Designing a minibinder against a DUF2202 domain-containing protein

The site on this DUF2202 domain-containing protein from Bacillota poses a problem of mixed chemistry. It is mostly helical, and its arginines, asparagines and histidines lie among small alanines and a few larger nonpolar side chains. A binder has to cover the nonpolar surface while finding partners for the polar groups it takes away from water.

The target sequence is: MYRNLFQGAYPFDERQTTAEYGAKGALNATSLNLPQMLTYAIQDEYLAQARYRDVLNNFGYVRQFANIQQAELRHIQALLPLFQRYQVPVPADISETFVSTPASVKQAFAGAVQAEIDNISMYNKFLSYMLPKDVRMVFTNLRNASMNHLAAFERGLARDLHE

The starting binder, 88 residues long, is: MTEEELKKIAEKYKKEIKNLKGKEKIIKPEEPITLDEFFKLSAIFQQYEDGIVNSFVDLEKDKYIIIIYLETDEGEKKLELEFPIKEE

A model of the two together, with the target as the first chain:
């Protein structure tokens, strides 16, 4: 009985660490093709959305997290047409398995700052490749959007340090 | 457009946000913008105190979208700008 349940719940998606998921997976890769870049991109947007939702669920309304979590949902939507165009299967969203609840709102801001830095680094790496025009446009926007999110989270972190 | 012209546009919309009667509005400017102008404009909005800026490319509708949240005396207000894409 238990052996069958474990086999049924033992996904072949054994990406249990952040080192192989989203931005960290992309940054650890020695080479990338377009399907891999699309996969890591949407995984990192999934992870950002899940991380920021977790903050809201555990600490209540914080405007940076509320507004930027909504943006991550739309970033996911912005990527989906590229998967269809380039015939890449959309990965299941398992990002919640990688989210750890921060100890405080201050730590939530610090974690968000690092998450946005990693996201920007991932897109900069992708943009060093030869990319179709539509992919390059979407990746450029997502990187630039994360630069704005980084600024908002940095301000939030700075306010916590001065209270 | 020059950076000065982009700053004037941003100030126009900042005033629009602060004068909103409701909590949110969508504006569809007629003048198309390039990817570079889109980035610069969103960055200008992000420099405003307490500003939160979200940006998106809508490939199906050929739009650059900027959503700005600003604190006002009446609480937080939201403006969505939907620009046509200007190809380079």
């Amino acid at each position: 009985m238990y052996r069958n349940l474990f086999q049924g719940a033992y996904p072949f998606d054994e990406r249990q660490t952040t080192a192989e998921y989203g931005a960290k997976g992309a940054l650890n890769a020695t080479s990338l093709n377009l399907p891999q870049m699309l996969t890591y991109a949407i995984q990192d947007e999934y992870l950002a959305q899940a991380r920021y939702r977790d903050v809201l669920n555990n600490f209540g309304y914080v405007r940076q997290f509320a507004n930027i979590q909504q943006a991550e949902l739309r970033h996911i939507q912005a990527l989906l047409p590229l998967f269809q165009r380039y015939q890449v299967p959309v990965p299941a969203d398992i990002s919640e398995t990688f989210v750890s609840t921060p100890a405080s709102v201050k730590q939530a801001f610090a974690g968000a700052v690092q998450a946005e830095i990693d996201n920007i680094s991932m897109y900069n790496k992708f943009l060093s490749y030869m990319l179709p025009k539509d992919v390059r446009m979407v990746f450029t926007n997502l990187r630039n959007a994360s630069m704005n999110h980084l600024a908002a989270f940095e301000r939030g972190l700075a306010r916590d340090l001065h209270e | 457009m020059t950076e000065e012209e982009l700053k004037k546009i941003a100030e126009k919309y900042k005033k629009e946000i602060k004068n909103l009667k409701g909590k949110e509005k969508i504006i569809k400017p007629e003048e198309p913008i390039t990817l570079d102008e889109f980035f610069k404009l969103s960055a200008i909005f992000q420099q405003y105190e307490d500003g939160i800026v979200n940006s998106f490319v809508d490939l199906e509708k050929d739009k650059y979208i900027i959503i700005i949240y600003l604190e006002t005396d009446e609480g937080e207000k939201k403006l969505e700008l939907e620009f046509p894409i200007k190809e380079e």

All structures here are computed, and every verdict on binding comes from a prediction about the interface, with nothing measured. Each candidate is built from the best design so far, called the template, and compared with it. Swaps always refer to the binder.

1. I52E is expected to weaken binding greatly. In the binder's second strand, I52 rests against target R63, Q64, N67 and I68. Glutamate forms a salt bridge with R63 but gives up the rest of that patch. The likely lesson is that a new charge pair cannot repay the loss of a well-fitted nonpolar side chain.

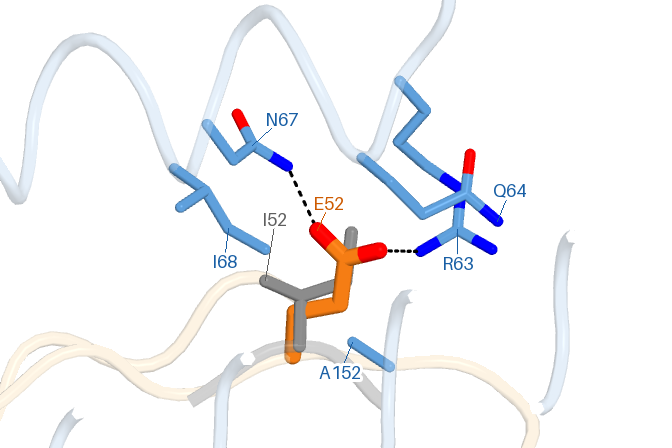
I52E beside target R63, Q64, N67, I68 and A152, with the old side chain gray, the new one orange and target residues blue. In every panel, a dashed line is a polar contact in that particular model; a bond that most other predictions lack is treated as absent in the text.

2. The binder is changed by E30D/N54F, and the prediction is a severe impairment. Loop residue E30 has no steady contact with the target, whereas strand residue N54 touches target A71 and hydrogen bonds to H149 and the backbone of N67. The candidate cannot be placed reliably on the target. A bulky ring unable to make those bonds is the natural suspect, though the swaps are not tested apart.

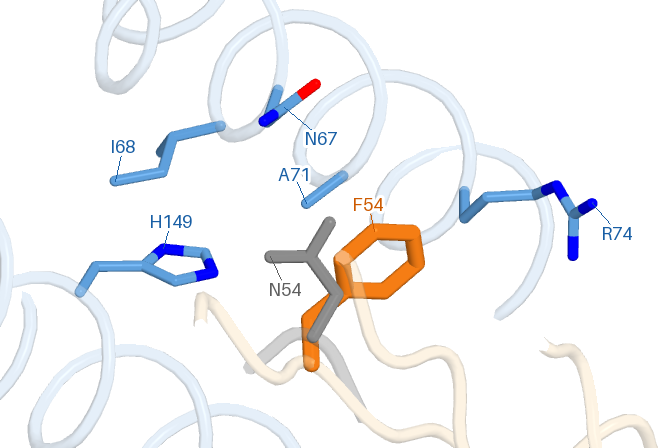
N54F with target N67, I68, A71, R74 and H149.

3. The binder with S55A should bind less avidly than the template. S55, in the second strand, hydrogen bonds to target N141 and, through its backbone, to H75. Alanine makes neither bond and only grazes N141, A145 and N148. The small hydroxyl probably helps hold this strand against the target.

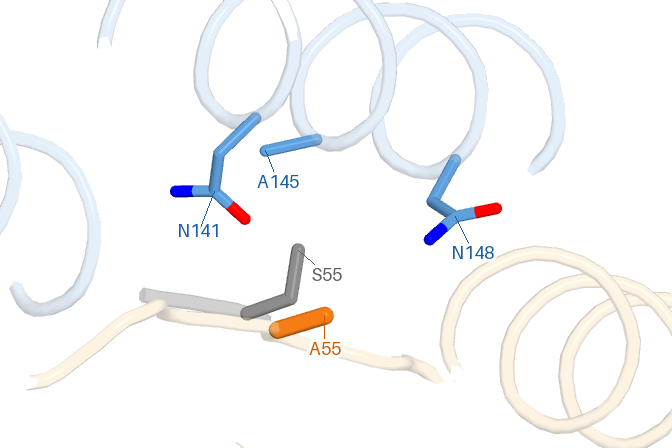
S55A near target N141, A145 and N148.

4. Y69W yields a binder predicted to grip more firmly than the template. Tyrosine in the third strand lies against target N67, and tryptophan keeps that contact while adding a hydrogen bond, for which its ring NH is a suitable donor. The neighboring strand also adjusts: binder N54 trades its bond to the N67 backbone for one to target H75. The swap is carried forward.

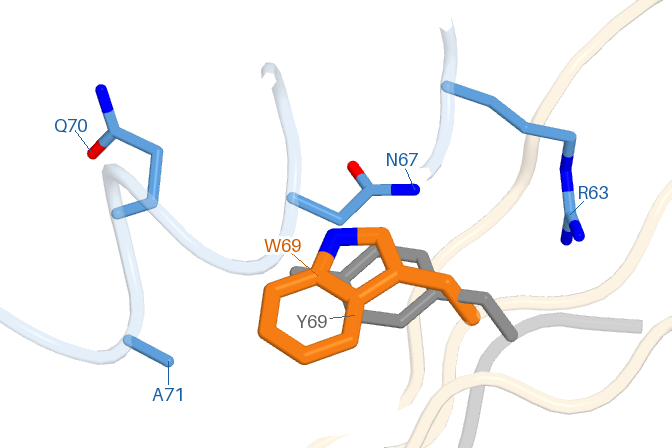
Y69W with target R63, N67, Q70 and A71.

5. The predicted affinity conferred by F38N/W69Y trails far behind the template's, and no dependable binding arrangement emerges. F38, in the second helix, had covered target N141, while W69 had bonded to N67. Restoring tyrosine makes this simply the starting design plus F38N. Since that design does dock, losing the phenyl ring seems to be what unsettles the complex.

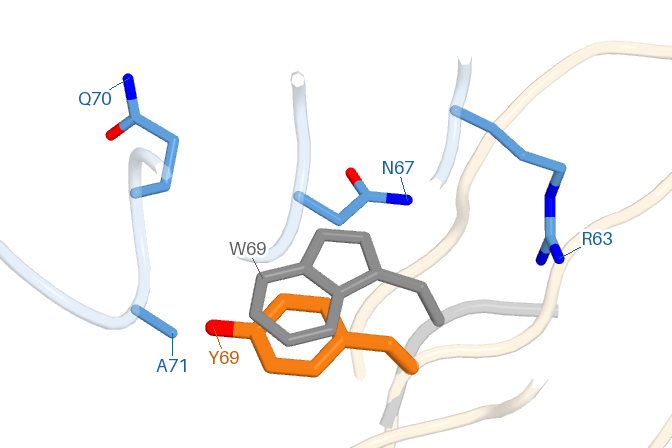
W69Y, laid onto the earlier design's pose, with target R63, N67, Q70 and A71.

6. When you put I52A/Y64I into the binder, predicted affinity falls steeply. I52 had spanned the target patch from R63 to I68, while Y64, in the third strand, only brushed target N141. The model finds no trustworthy placement, so there are no new contacts to read. Shrinking I52 would fit the first candidate's result, but Y64I may share the blame.

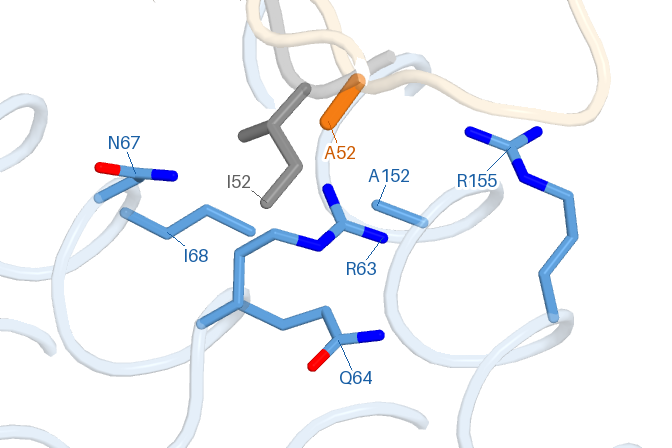
I52A with target R63, Q64, N67, I68, A152 and R155.

7. N54D is expected to improve binding. Aspartate, nearly the same shape as asparagine, keeps the contact with target A71 and the hydrogen bonds to H75 and H149. Its negative charge plausibly suits these histidines and nearby R74, even though binder E80 loses its salt bridge to that arginine and binder K78 now sits close to it. D54 joins W69 in the template.

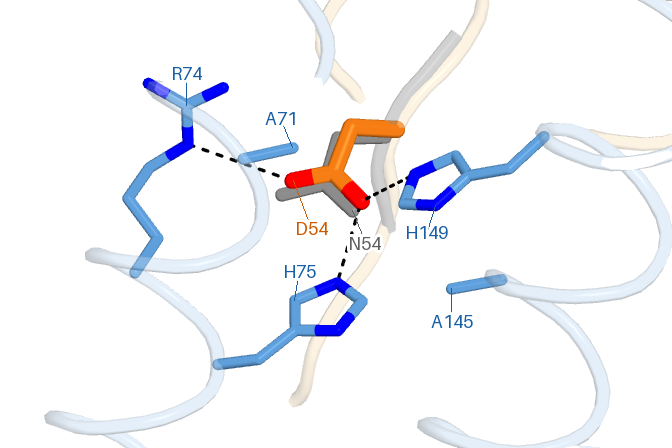
N54D among target A71, R74, H75, A145 and H149.

8. The binder is changed by G51D, with a large loss of binding predicted. The backbone of this loop glycine hydrogen bonds to target R155. Aspartate loses that bond and merely skims R63, and the whole binder shifts, breaking contacts of its F38, F39 and Q46 with target N141, N144 and N148. The loop may need glycine's small size or unusual backbone freedom.

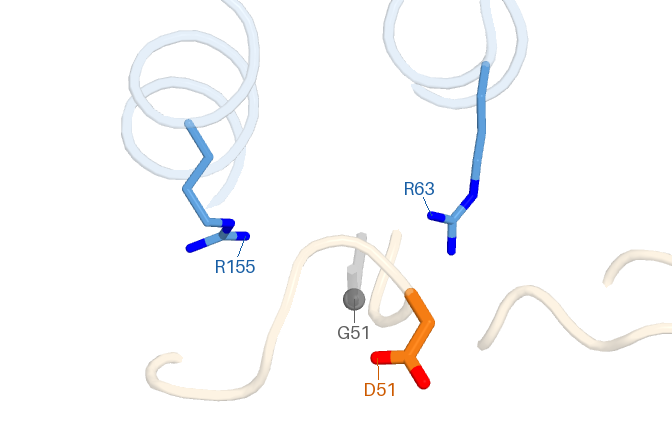
G51D near target R63 and R155.

9. The binder with A43T/Y64F should bind more avidly than the template. In the second helix, position 43 only brushes target N148 as either alanine or threonine. Position 64 now lies against target M137, with or without its hydroxyl. Phenylalanine is a reasonable neighbor for methionine, but the contacts do not explain the gain or say which swap supplies it. Both are kept.

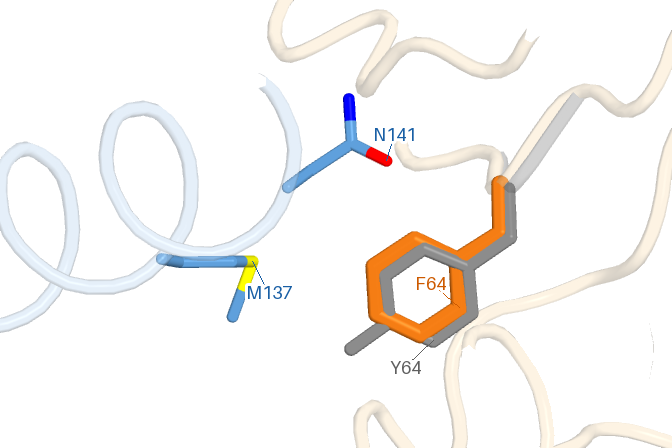
Y64F beside target M137 and N141.

10. D50H yields a binder expected to grip less firmly than the template. This loop position keeps its backbone hydrogen bond to target R63, and histidine adds a bond to R159. The contacts alone therefore do not account for the loss. A larger ring may simply be awkward among these arginines.

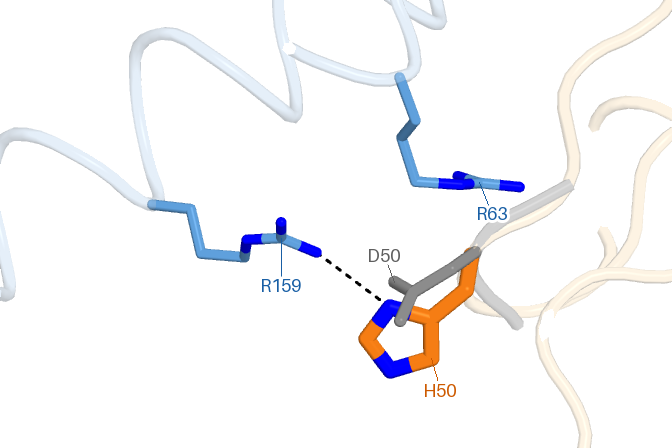
D50H with target R63 and R159.

11. The modelled affinity conferred by S42H/D54I falls far short of the template's. In the second helix, histidine preserves serine's hydrogen bond to target N148 and also leans on A145. Isoleucine lies against target Q70, A71 and R74, but forfeits the bonds to H75 and H149 and the salt bridge to R74 that D54 makes in the current template. Binder Q46 also leaves target A151 and R155. Either lost polar pairing or crowding at the helix could be responsible.

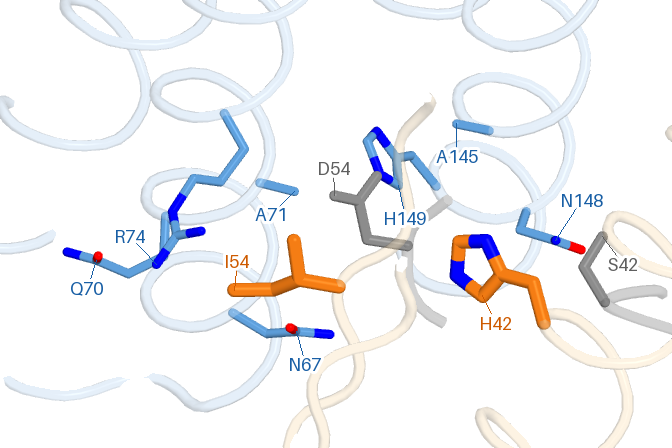
D54I and S42H with target N67, Q70, A71, R74, A145, N148 and H149.

12. When you put D50G into the binder, predicted affinity holds about level. Glycine retains the backbone bond to target R63, although binder E71 loses its salt bridge to the same residue. Read alongside D50H, this suggests that the acid is dispensable here but that not every replacement fits. The template keeps D50.

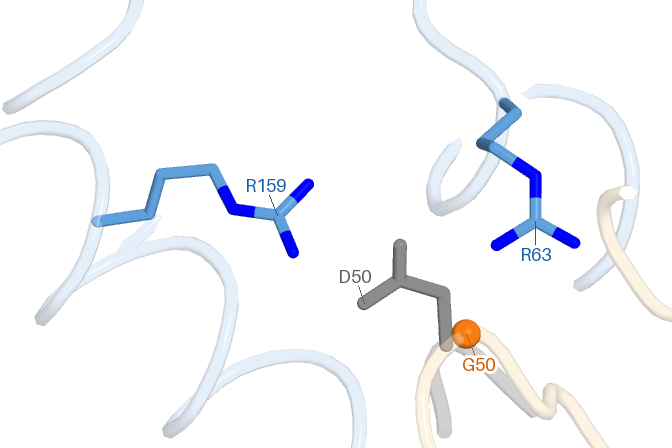
D50G with target R63 and R159.

13. I67T is expected to leave binding roughly as it is. In the third strand, isoleucine rests on target R74, which the smaller threonine hardly reaches. Binder E80 regains its salt bridge to R74, perhaps offsetting the loss. This nonpolar contact appears replaceable, and the template is unchanged.

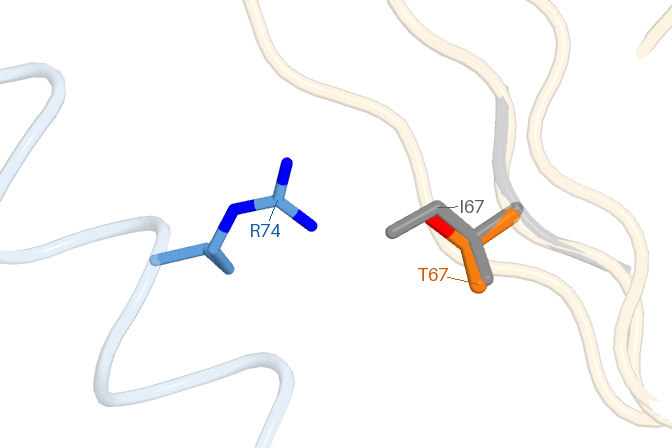
I67T beside target R74.

14. The binder is changed by D54E, and a major impairment is predicted. Glutamate retains the salt bridge to target R74 and bonds to the backbone of A71, but lets go of H75 and H149. Next door, binder S55 loses its backbone bonds to target H75 and N141. The charge is the same, so the extra methylene probably carries the carboxylate out of register with the histidines.

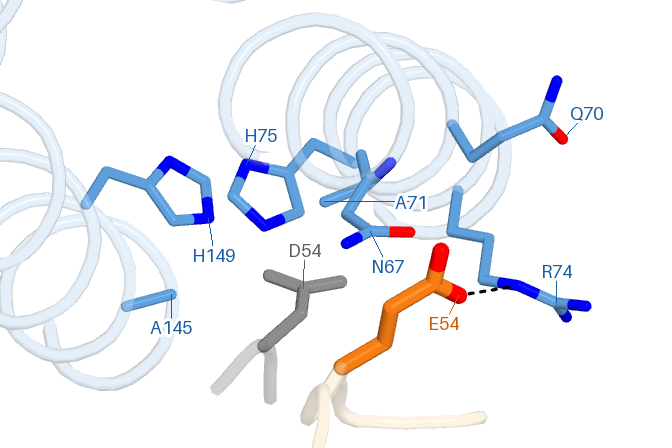
D54E with target N67, Q70, A71, R74, H75, A145 and H149.

15. The binder with E49Q/L70P should bind less avidly than the template. Loop residue E49 lightly touches target R155 and R159, whereas glutamine has no lasting contact. Position 70 stays at the fringe of target R63, and new salt bridges from binder D50 to R63 and R155 do not rescue the candidate. Proline, lacking a backbone NH, could disturb the third strand, but the lost charge may matter too.

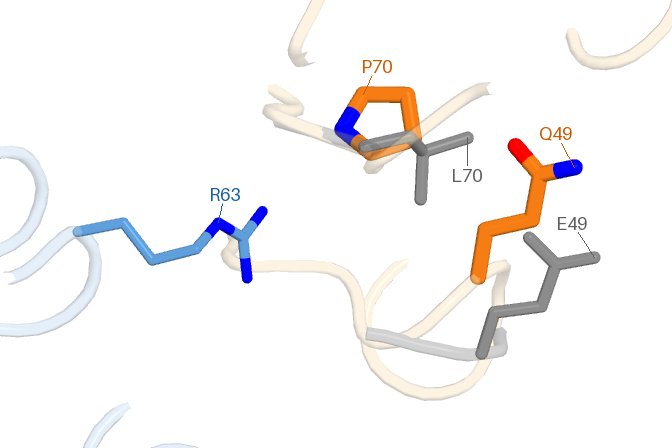
E49Q and L70P with target R63.

16. F56A yields a binder predicted to grip about as firmly as the template. In the second strand, alanine still touches target R74, as phenylalanine did. The following loop adjusts, with binder L59 leaving target P81 and meeting D134, and binder E60 pairing with R85. The ring seems to add little overall, but the swap is not adopted.

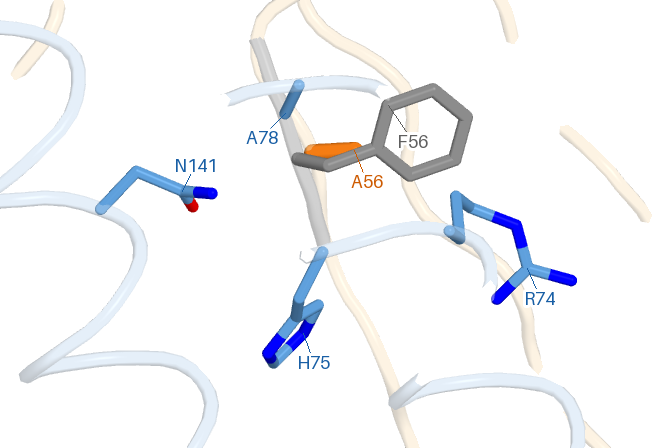
F56A with target R74, H75, A78 and N141.

17. The affinity conferred by S42L/E76I is predicted to trail the template's by a wide margin. Leucine cannot make serine's hydrogen bond to target N148 and only grazes N141. In the fourth strand, isoleucine abandons glutamate's salt bridge to target R63 and hydrogen bond to N67. The helix contacts also rearrange, with binder F39 leaving target M147 and Q46 leaving A151 and R155. Both swaps remove polar partners, so neither can be singled out.

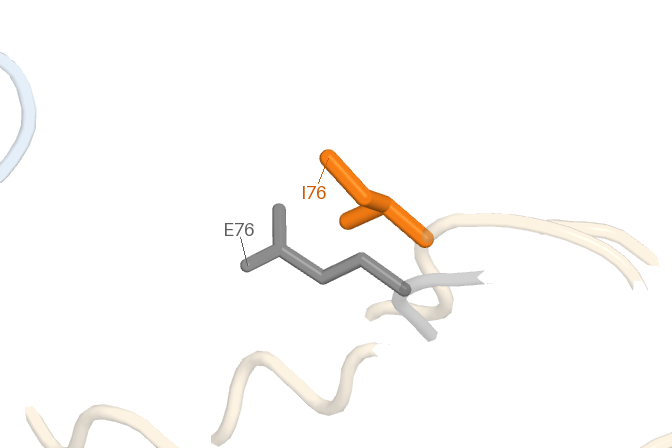
E76I, with the old binder laid onto the new pose and no target residue close enough to draw.

18. When you put D54N into the binder, predicted affinity falls. Asparagine still bonds to target H75 and H149 but cannot form the salt bridge to R74, which binder E80 takes over. Binder S55 also loses its backbone bonds to H75 and N141. This reversal supports the inference that charge counts at position 54 as well as shape, and D54 stays.

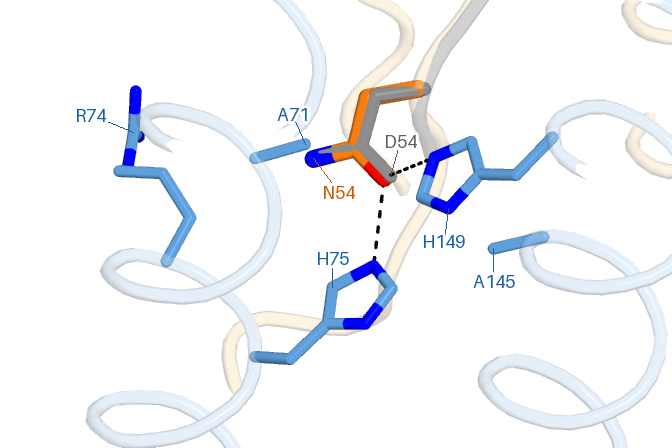
D54N with target A71, R74, H75, A145 and H149.

The best design overall is the ninth candidate, which carries A43T/N54D/Y64F/Y69W. It is predicted to bind far better than the starting design, and its interface is modelled with confidence.

Its sequence is: MTEEELKKIAEKYKKEIKNLKGKEKIIKPEEPITLDEFFKLSTIFQQYEDGIVDSFVDLEKDKFIIIIWLETDEGEKKLELEFPIKEE

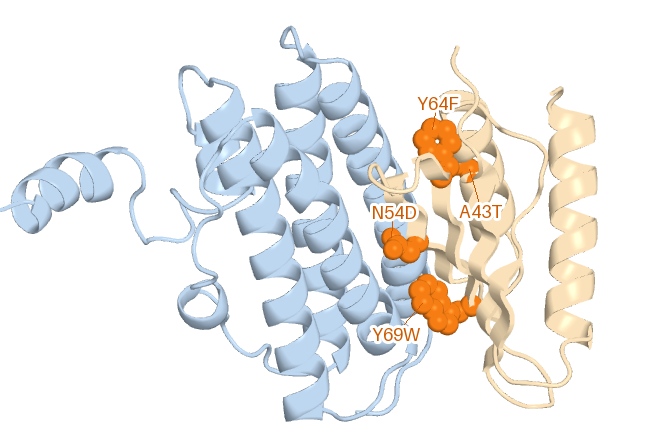
The final complex, with the target pale blue, the binder pale orange and side chains that differ from the start as orange spheres.

The predictions favor a binder whose second strand fits this target closely. That means a nonpolar I52 against the target patch from R63 to I68, a short acid at 54 serving target R74, H75 and H149, and a serine at 55 bonding to target N141. Glycine is preferred at 51, where the backbone meets target R155, and tryptophan at 69, over target N67. In the helix, the aromatic F38 appears important for covering target N141. Binder T43 and F64 are supported only as a pair, and the evidence for keeping the polar S42 and E76 comes only from double swaps.

The models tolerate smaller side chains at binder positions 50, 56 and 67, taken one at a time. They disfavor acids at 51 and 52, histidine at 50 and a longer acid at 54, and every candidate with a nonpolar residue at 54 fares poorly. Even on a target this rich in arginine, negative charge seems to help only where the side chain also has the right size and reach.